The target is a CHRD domain-containing protein from a Gemmatimonadota bacterium.

Target sequence: MFRREITLGAITALLVGCTADKPAPTALEFRVPLFAVADNHAGGNGDINLGTHMTGAEEVFVAAPGAPTPADSKAQGEAIFRVNADGTVDFRLIASNIDNVIMSHIHCGPKGANGPIRMWLYPVVGPVGAPGPSGAGPQNGVLASGTFNPTGVICPASAVGSNRPLLDAMRAGLTYVNVHTNDGEDGVNTGPGDFPGGEIRGQLDHGR

Starting minibinder: MKYLKEFYQVVKEVFTESPKDASEDELFERFSNKFGRFLAEAGVSKKEQREIMKEAYSLFFEELYKYLQ

Predicted structure:
């Protein structure tokens, strides 16, 4: 390894064939930074509580000079996850100072890189979804809560270095949550409340 | 959906013109901005733009899932 399944050092033969038939957009494994992998030993041991604080400064984006960026946003949020005994995961998404939320997800990817959607949290919960309406106005407090079953959902090697179950990637610090906004007007990102590629983001880690 | 032909043209442009390693978020953002700009330039009212874009977002994710398979 390369570490497909580290705590699970005996899991190199993990069967993935019953789960992911839709890999993320092709990206080479070189997108997984070595430091992100090296840091996951602090978190990849089976904890039942995961979470993150989300800010615009954590978003990964490319912006034209002078254009507004998610770092300009005053929005903040918390994403909190609890792994149940049956393997399902309860979650709560909380946000403040944010307008026009259209969707939120768990993505596979290390800190500093973008990666594929693997679990929708808002407006629906599950591995497949679609955005809500644009221009919905202020949204403060609990954006979403619910329960999802991560069984059979795979973070692809192109995003996290090896194919691995979503829950393992979450525990290893190789997933993030973000929240997307859109005001539904003019097709131009105009600043806070209008970042369809994501407004706030946080890498999941232990202790939340 | 009104402007369905233009919708598919924008989807095609986003999938062919974006960087090979563009994330799903980047593809969605490029689509949203490009199709939204088309609607604005076509003189579609802001209220109607939101209505069309809601349907367009659902269709875009259907196309994205096909594209990613």
């Amino acid at each position: 390894m390369f570490r497909r399944e580290i705590t699970l050092g005996a899991i190199t033969a993990l069967l993935v064939g019953c789960t992911a038939d839709k890999p993320a957009p092709t990206a080479l494994e070189f997108r997984v930074p070595l430091f992100a992998v090296a840091d996951n030993h602090a978190g990849g041991n089976g904890d039942i509580n995961l979470g993150t604080h989300m800010t615009g400064a954590e978003e990964v984006f490319v912006a034209a000079p002078g254009a507004p960026t998610p770092a300009d946003s005053k929005a903040q949020g918390e994403a909190i996850f609890r792994v149940n005994a049956d393997g399902t995961v309860d979650f709560r998404l909380i946000a403040s100072n944010i307008d026009n939320v259209i969707m939120s997800h768990i993505h596979c990817g290390p800190k500093g890189a973008n990666g594929p959607i693997r679990m929708w949290l808002y407006p629906v919960v599950g591995p497949v979804g679609a955005p809500g309406p644009s221009g919905a106005g202020p949204q403060n407090g609990v954006l979403a809560s619910g329960t999802f079953n991560p069984t059979g959902v795979i973070c692809p090697a192109s995003a996290v270095g090896s194919n691995r179950p979503l829950l393992d990637a979450m525990r290893a610090g190789l997933t993030y949550v973000n929240v997307h906004t859109n005001d539904g007007e003019d097709g131009v990102n105009t600043g806070p409340g209008d970042f369809p590629g994501g407004e706030i983001r946080g890498q999941l880690d232990h202790g939340r | 959906m009104k402007y369905l032909k233009e919708f598919y043209q924008v989807v095609k442009e986003v999938f062919t013109e974006s960087p090979k390693d563009a994330s799903e978020d980047e593809l969605f953002e490029r689509f949203s901005n490009k199709f939204g700009r088309f609607l604005a330039e076509a003189g579609v009212s802001k209220k109607e733009q939101r209505e069309i874009m809601k349907e367009a977002y659902s269709l875009f994710f259907e196309e994205l899932y096909k594209y990613l398979q």

Every structure and outcome here is a model's prediction, untested by experiment.

Our first trial puts Y65R into the starting binder, which serves as the baseline. Is it worth making?

Result: Probably, yes; a gain in binding is predicted. Tyr65, on the binder's third helix, hydrogen-bonds to the target's Trp120 and Gly129 backbone and rests against its Val128. Arginine only grazes Val128 and Gly129, so the contacts do not explain the gain. Y65R joins the baseline.

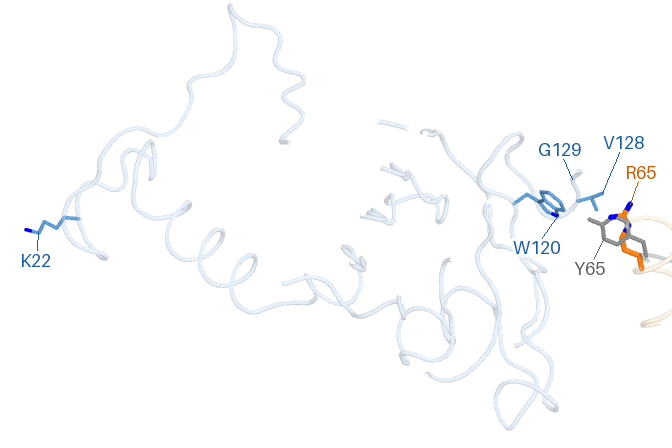
Y65R near target Lys22, Trp120, Val128 and Gly129, with the old side chain gray, the new one orange and the target's residues blue. Dashes in these pictures mark polar contacts in a single prediction; the description keeps to bonds found in a majority of the models.

Is the E24S variant a poorer binder than the baseline?

Result: Yes, it is predicted to be far poorer. Glu24, on the binder's second helix, lies against target Pro116 and Ile117 and hydrogen-bonds to the latter's backbone. With serine, the binder cannot be placed reliably, perhaps because so short a side chain fails to span the gap. Glu24 stays.

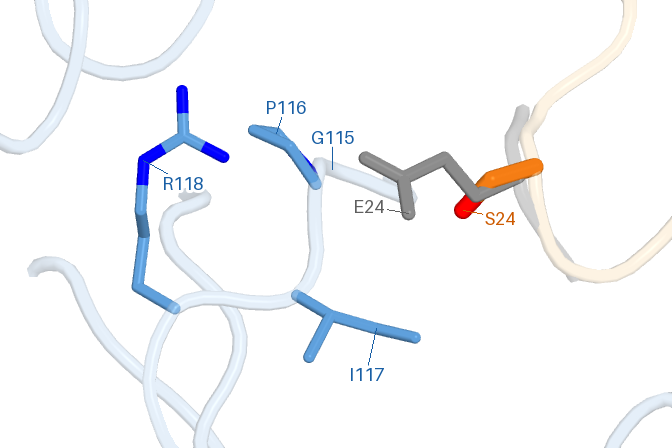
E24S beside target Pro116, Ile117 and Arg118.

Does N33G tend to improve binding or spoil it?

Result: It is expected to spoil it. Asn33, on the binder's second helix, meets a target loop at Gly187 and hydrogen-bonds to Asn189 there. Glycine has no side chain to make that bond, only skims target Asp186 and Gly187, and may also loosen the helix. Binder Glu24 loses its packing against target Ile117 too. We keep Asn33.

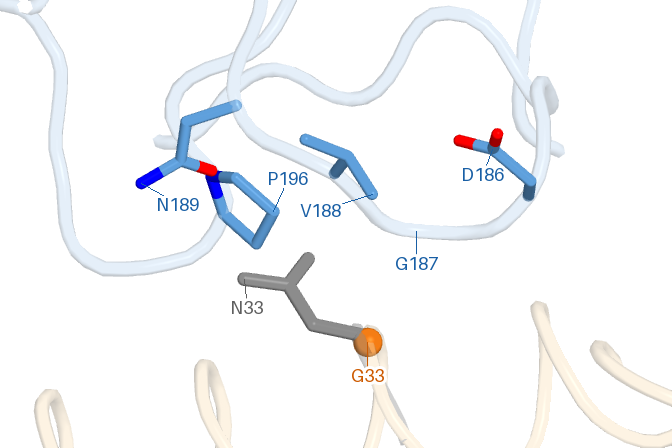
N33G with target Asp186, Gly187 and Asn189.

Suppose we make E29Q/Q49W/F61K. Is that worthwhile?

Result: Probably not; binding is predicted to fall sharply. In the baseline, binder Glu29 hydrogen-bonds to target Asn189, binder Gln49 brushes the target loop around Glu185, and binder Phe61 nestles among the target's Met103, Ile117, Trp120 and Pro131. The variant finds no dependable binding position. A charged lysine in that hydrophobic patch is a plausible cause, but this trial cannot separate the mutations. All are dropped.

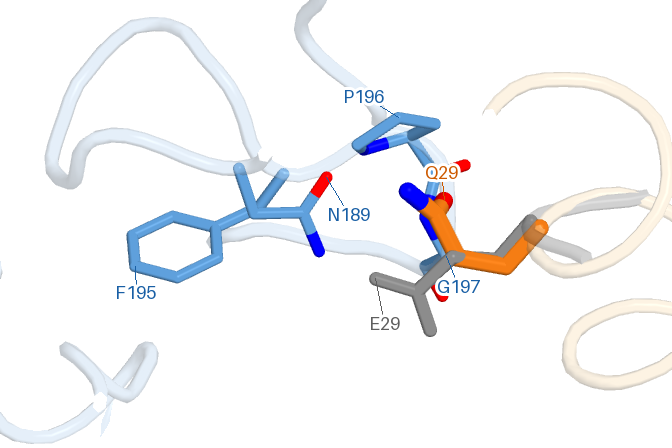
E29Q, laid onto the earlier design's pose, near target Asn189, Pro196 and Gly197.

Does G36E make a poorer binder than the baseline?

Result: No, a better one is predicted. Gly36, on the binder's second helix, hardly reaches the target. Glutamate hydrogen-bonds to target Asn182 and the Gly187 backbone and leans on Gly184, suggesting that a polar side chain fills unused space beside this loop. Binder Arg37 also gains a bond to that Gly187 backbone, while binder Glu24 loses its bond to target Ile117. G36E is carried forward.

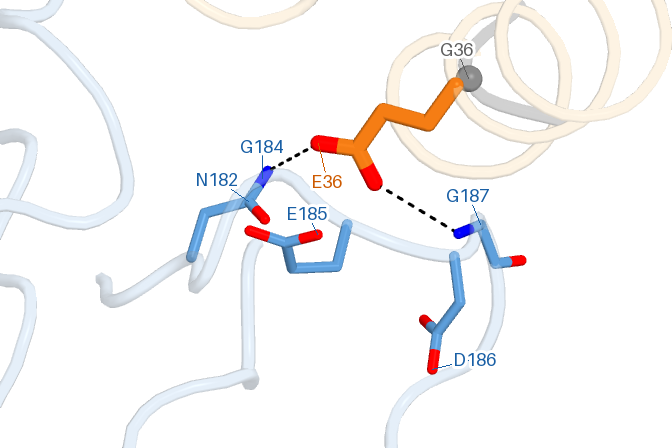
G36E beside target Asn182, Gly184 and Gly187.

Would Q49E/K54L, both on the binder's third helix, help binding or harm it?

Result: Neither, by the prediction. Position 49 only grazes target Gly184 with either side chain. Leu54 settles against target Gly132 and Pro133, where lysine merely brushed the proline, and binder Tyr57 gains a hydrogen bond to target Ser134. The added contacts bring no evident benefit, though the mutations could be offsetting each other. The baseline stands.

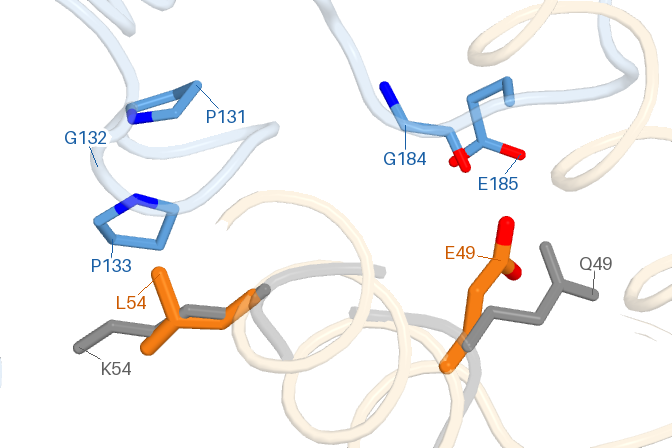
Q49E/K54L with target Gly132, Pro133, Gly184 and Glu185.

What about K54Y on its own: is it worth it?

Result: Probably, yes; binding is predicted to strengthen. Tyrosine lies against target Gly132 and Pro133, which lysine left largely uncovered. Glycine's exposed backbone and proline's ring offer a good resting surface for a flat aromatic side chain, which may explain the gain. Binder Glu36 also picks up contact with target Gly187. K54Y enters the baseline.

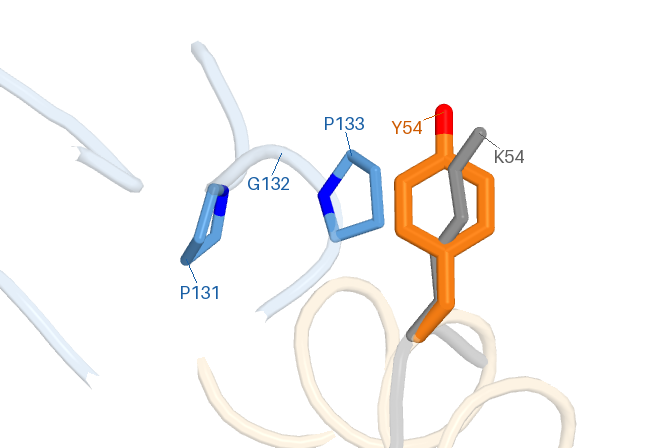
K54Y beside target Pro131, Gly132 and Pro133.

Is the R30K variant a weaker binder than the baseline?

Result: No, it is modelled as equivalent. Position 30 is on the binder's second helix, but neither arginine nor lysine keeps up any contact with the target, and the positive charge is preserved. Arg30 remains.

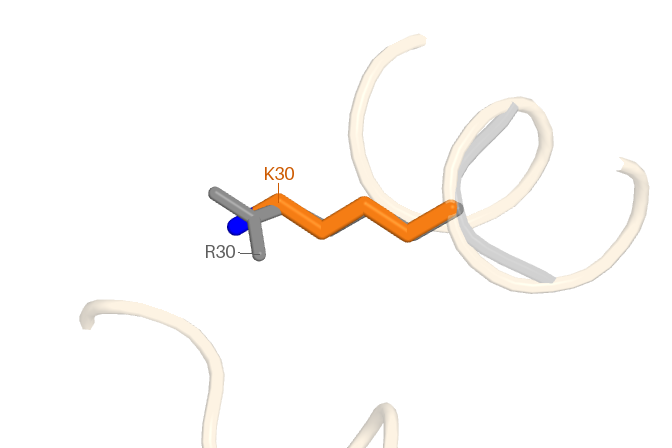
R30K, with no target residue close enough to draw.

Does Y8K, on the binder's first helix, improve binding or spoil it?

Result: It seems to do neither in the model. Tyrosine and lysine both lack lasting contact with the target here. Binder Lys46 stops packing against target Glu185, at no apparent cost. We stay with Tyr8.

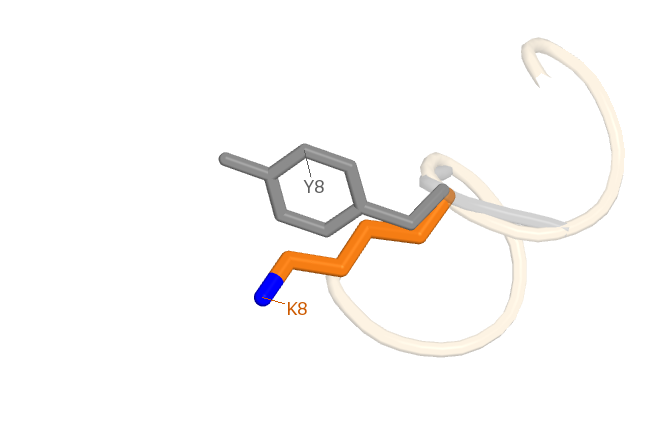
Y8K, with no target residue near enough to show.

Is N33S worth adopting?

Result: Probably not; weaker binding is predicted. Serine hydrogen-bonds to the backbone of target Gly187 but gives up asparagine's bond to target Asn189. Since glycine also lost that bond and fared worse, the reach of the asparagine amide probably matters. Asn33 is retained.

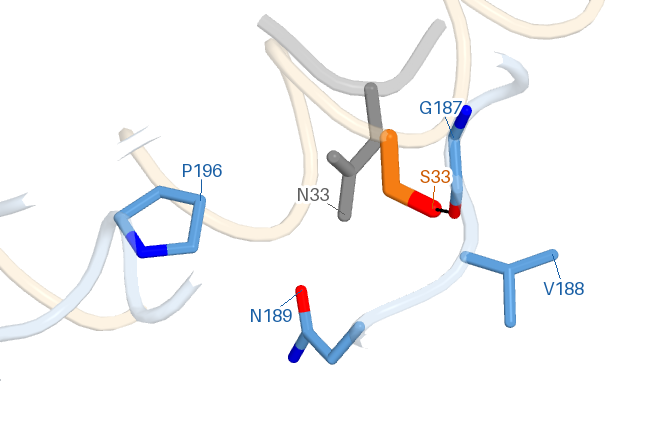
N33S near target Gly187, Val188 and Asn189.

Does the E24D variant bind more poorly than the baseline?

Result: Yes, it is computed to be a poorer binder. Aspartate, like glutamate, sits against target Pro116 and Ile117 and bonds to the Ile117 backbone, so the contacts leave the loss unexplained. Together with E24S, this suggests that length matters here even when charge is preserved. We keep Glu24.

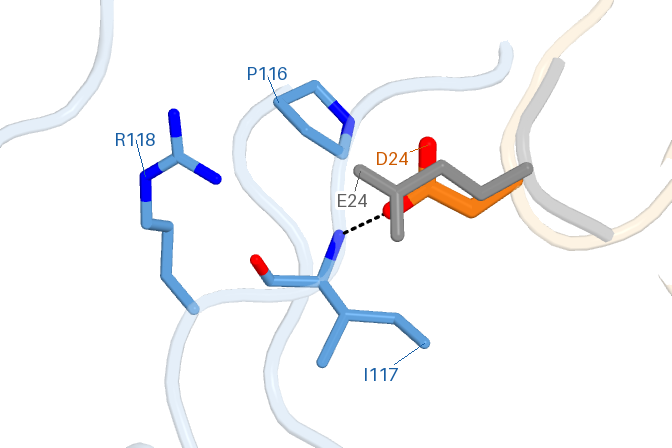
E24D with target Pro116, Ile117 and Arg118.

Will E29R tend to strengthen binding or weaken it?

Result: Neither effect is predicted. Glu29, on the binder's second helix, hydrogen-bonds to target Asn189 and lies against Pro196 and Gly197. Arginine retains only the Gly197 contact, and binder Glu36 loses its packing on target Gly187. Tolerating a charge reversal suggests that this position is permissive. The baseline is unchanged.

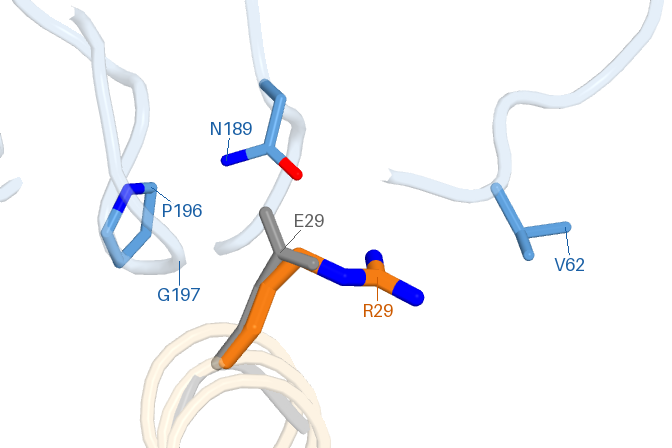
E29R near target Val62, Asn189, Pro196 and Gly197.

Consider Y54R. Would it pay off?

Result: Probably not; binding is expected to drop. Arginine still covers target Gly132 and Pro133, but binder Glu24 loses its packing against target Ile117, and binder Glu36 its bond to the target's Gly187 backbone. A flexible, charged chain, whether arginine or the original lysine, may suit this surface less well than a ring. Tyr54 stays.

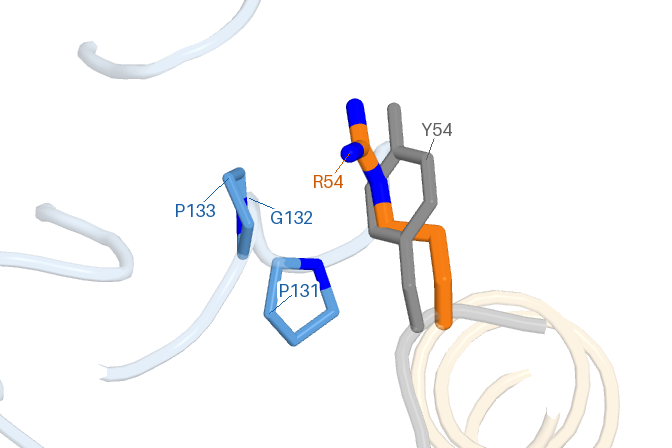
Y54R beside target Pro131, Gly132 and Pro133.

Is the F28L variant a poorer binder than the baseline?

Result: Yes, far poorer by prediction. Phe28 projects from the binder's second helix into a hydrophobic patch formed by target Ile102, Met103, Pro131 and Pro196. With leucine, no trustworthy arrangement of the complex emerges. Leucine is hydrophobic too, so the patch probably needs the size and flat shape of the ring. Phe28 is retained.

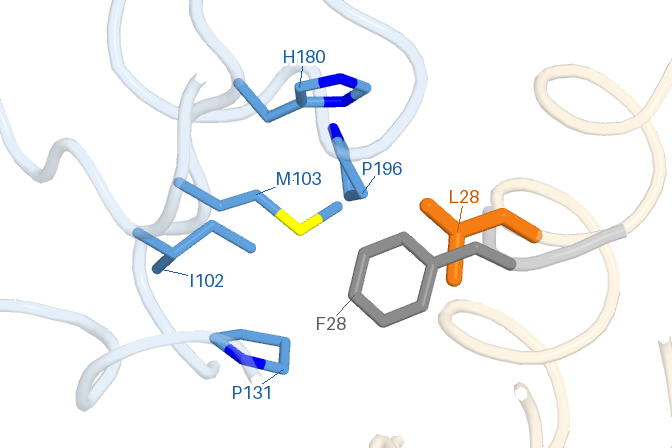
F28L among target Ile102, Met103, Pro131 and Pro196.

Does E29S/F31W/S32A, all on the binder's second helix, tend to improve binding or spoil it?

Result: It is predicted to improve it. Ser29 keeps contact with target Pro196 but lets go of Asn189 and Gly197, and Ala32 gives up serine's hydrogen bond to target Asn182. Position 31 makes no sustained target contact either way, so tryptophan may act within the binder. Elsewhere, binder Arg50 and Tyr57 gain contact with target Gly184 and Gly132 respectively, while binder Glu36 loses its packing on target Gly187. The helices may settle differently, but no single mutation can take the credit. All three join the baseline.

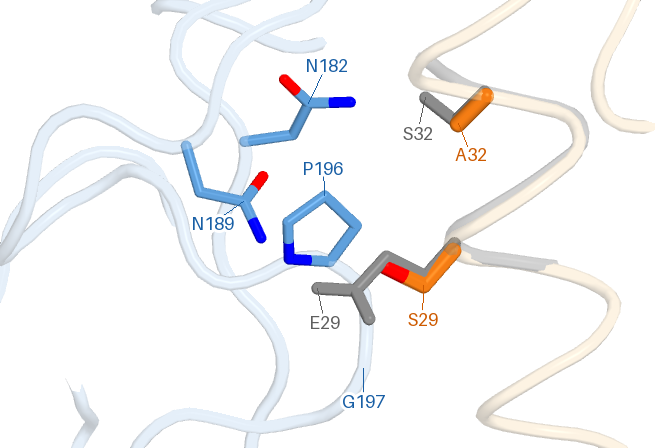
E29S/S32A near target Asn182, Asn189, Pro196 and Gly197.

On this baseline, is Y8K worth making?

Result: Probably not; a large fall in binding is predicted. Binder Tyr8 still has no persistent target contact, yet with lysine the binder's placement becomes uncertain. Interface contacts cannot explain why a previously neutral mutation now costs so much. Perhaps the fold depends more on Tyr8 once E29S/F31W/S32A is present. We keep the tyrosine.

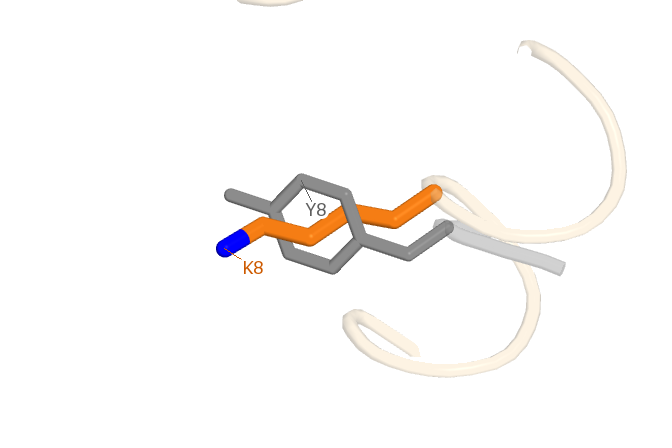
Y8K, with no target residue within drawing distance.

Does E36D/S58P give a poorer binder than the baseline?

Result: No, it is predicted to give a better one. The shorter Asp36 keeps the hydrogen bond to target Asn182 but no longer leans on Gly184. Pro58, on the binder's third helix, presses against target Ala130, which serine only grazed. Binder Gln49 gains hydrogen bonds to the backbone of target Gly184 and Glu185, and binder Arg50 shifts its packing from target Gly184 to Gly135. Proline often bends a helix, which might account for these shifts, but neither mutation is tried alone. Both are kept.

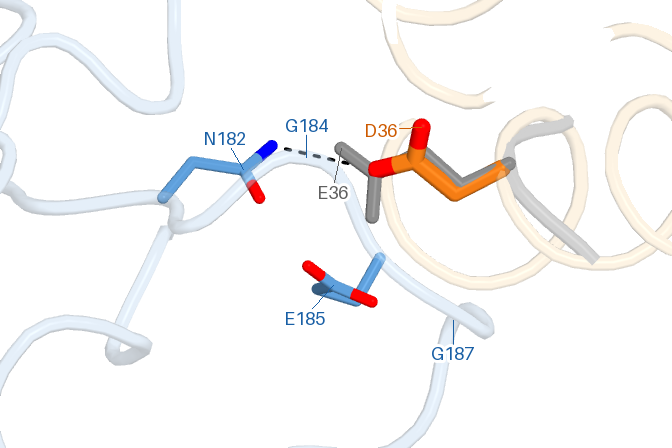
E36D, with the old binder laid onto the new pose, near target Asn182, Gly184, Glu185 and Gly187.

The best design overall carries E29S/F31W/S32A/G36D/K54Y/S58P/Y65R. It is predicted to bind far better than the start, and its interface is modelled with confidence.

Final sequence: MKYLKEFYQVVKEVFTESPKDASEDELFSRWANKFDRFLAEAGVSKKEQREIMYEAYPLFFEELRKYLQ

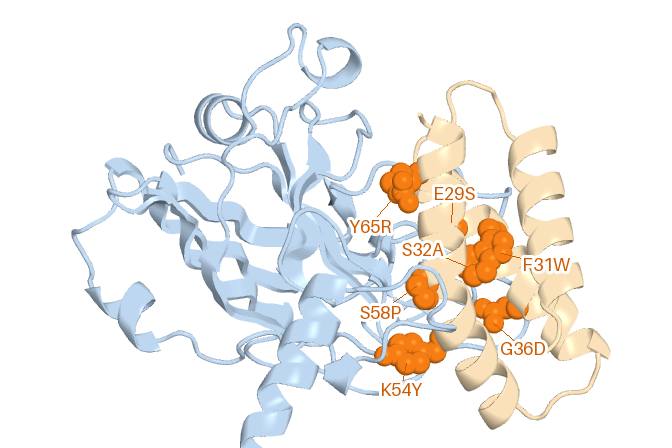
The whole final complex, with the target pale blue, the binder pale orange and side chains that differ from the start as orange spheres.

So what does this target want from a binder? The predictions favor an aromatic center, with binder Phe28 and Phe61 covering the hydrophobic surface around target Met103 and Pro131. Beside it, they favor binder Tyr54 against target Gly132 and Pro133, with binder Tyr57 and Pro58 lying along the same loop.

Around that center, they favor polar side chains of suitable reach: binder Glu24 at target Pro116, binder Asn33 bonding to target Asn189, and an acidic residue at binder position 36 bonding to target Asn182. Binder Asp25 hydrogen-bonds to target Asn178, and binder Lys46 and Arg50 form salt bridges with target Glu185, though no trial probes these three. Binder positions 29 and 30 appear more forgiving, and arginine is preferred to tyrosine at 65 for reasons the contacts do not reveal.

The predictions argue against shrinking the binder's Glu24, Phe28 or Asn33, and against a positive charge at 54 or, less certainly, 61. They also counsel care with residues away from the interface, such as binder Tyr8, since a mutation tolerated in one design can be costly in another.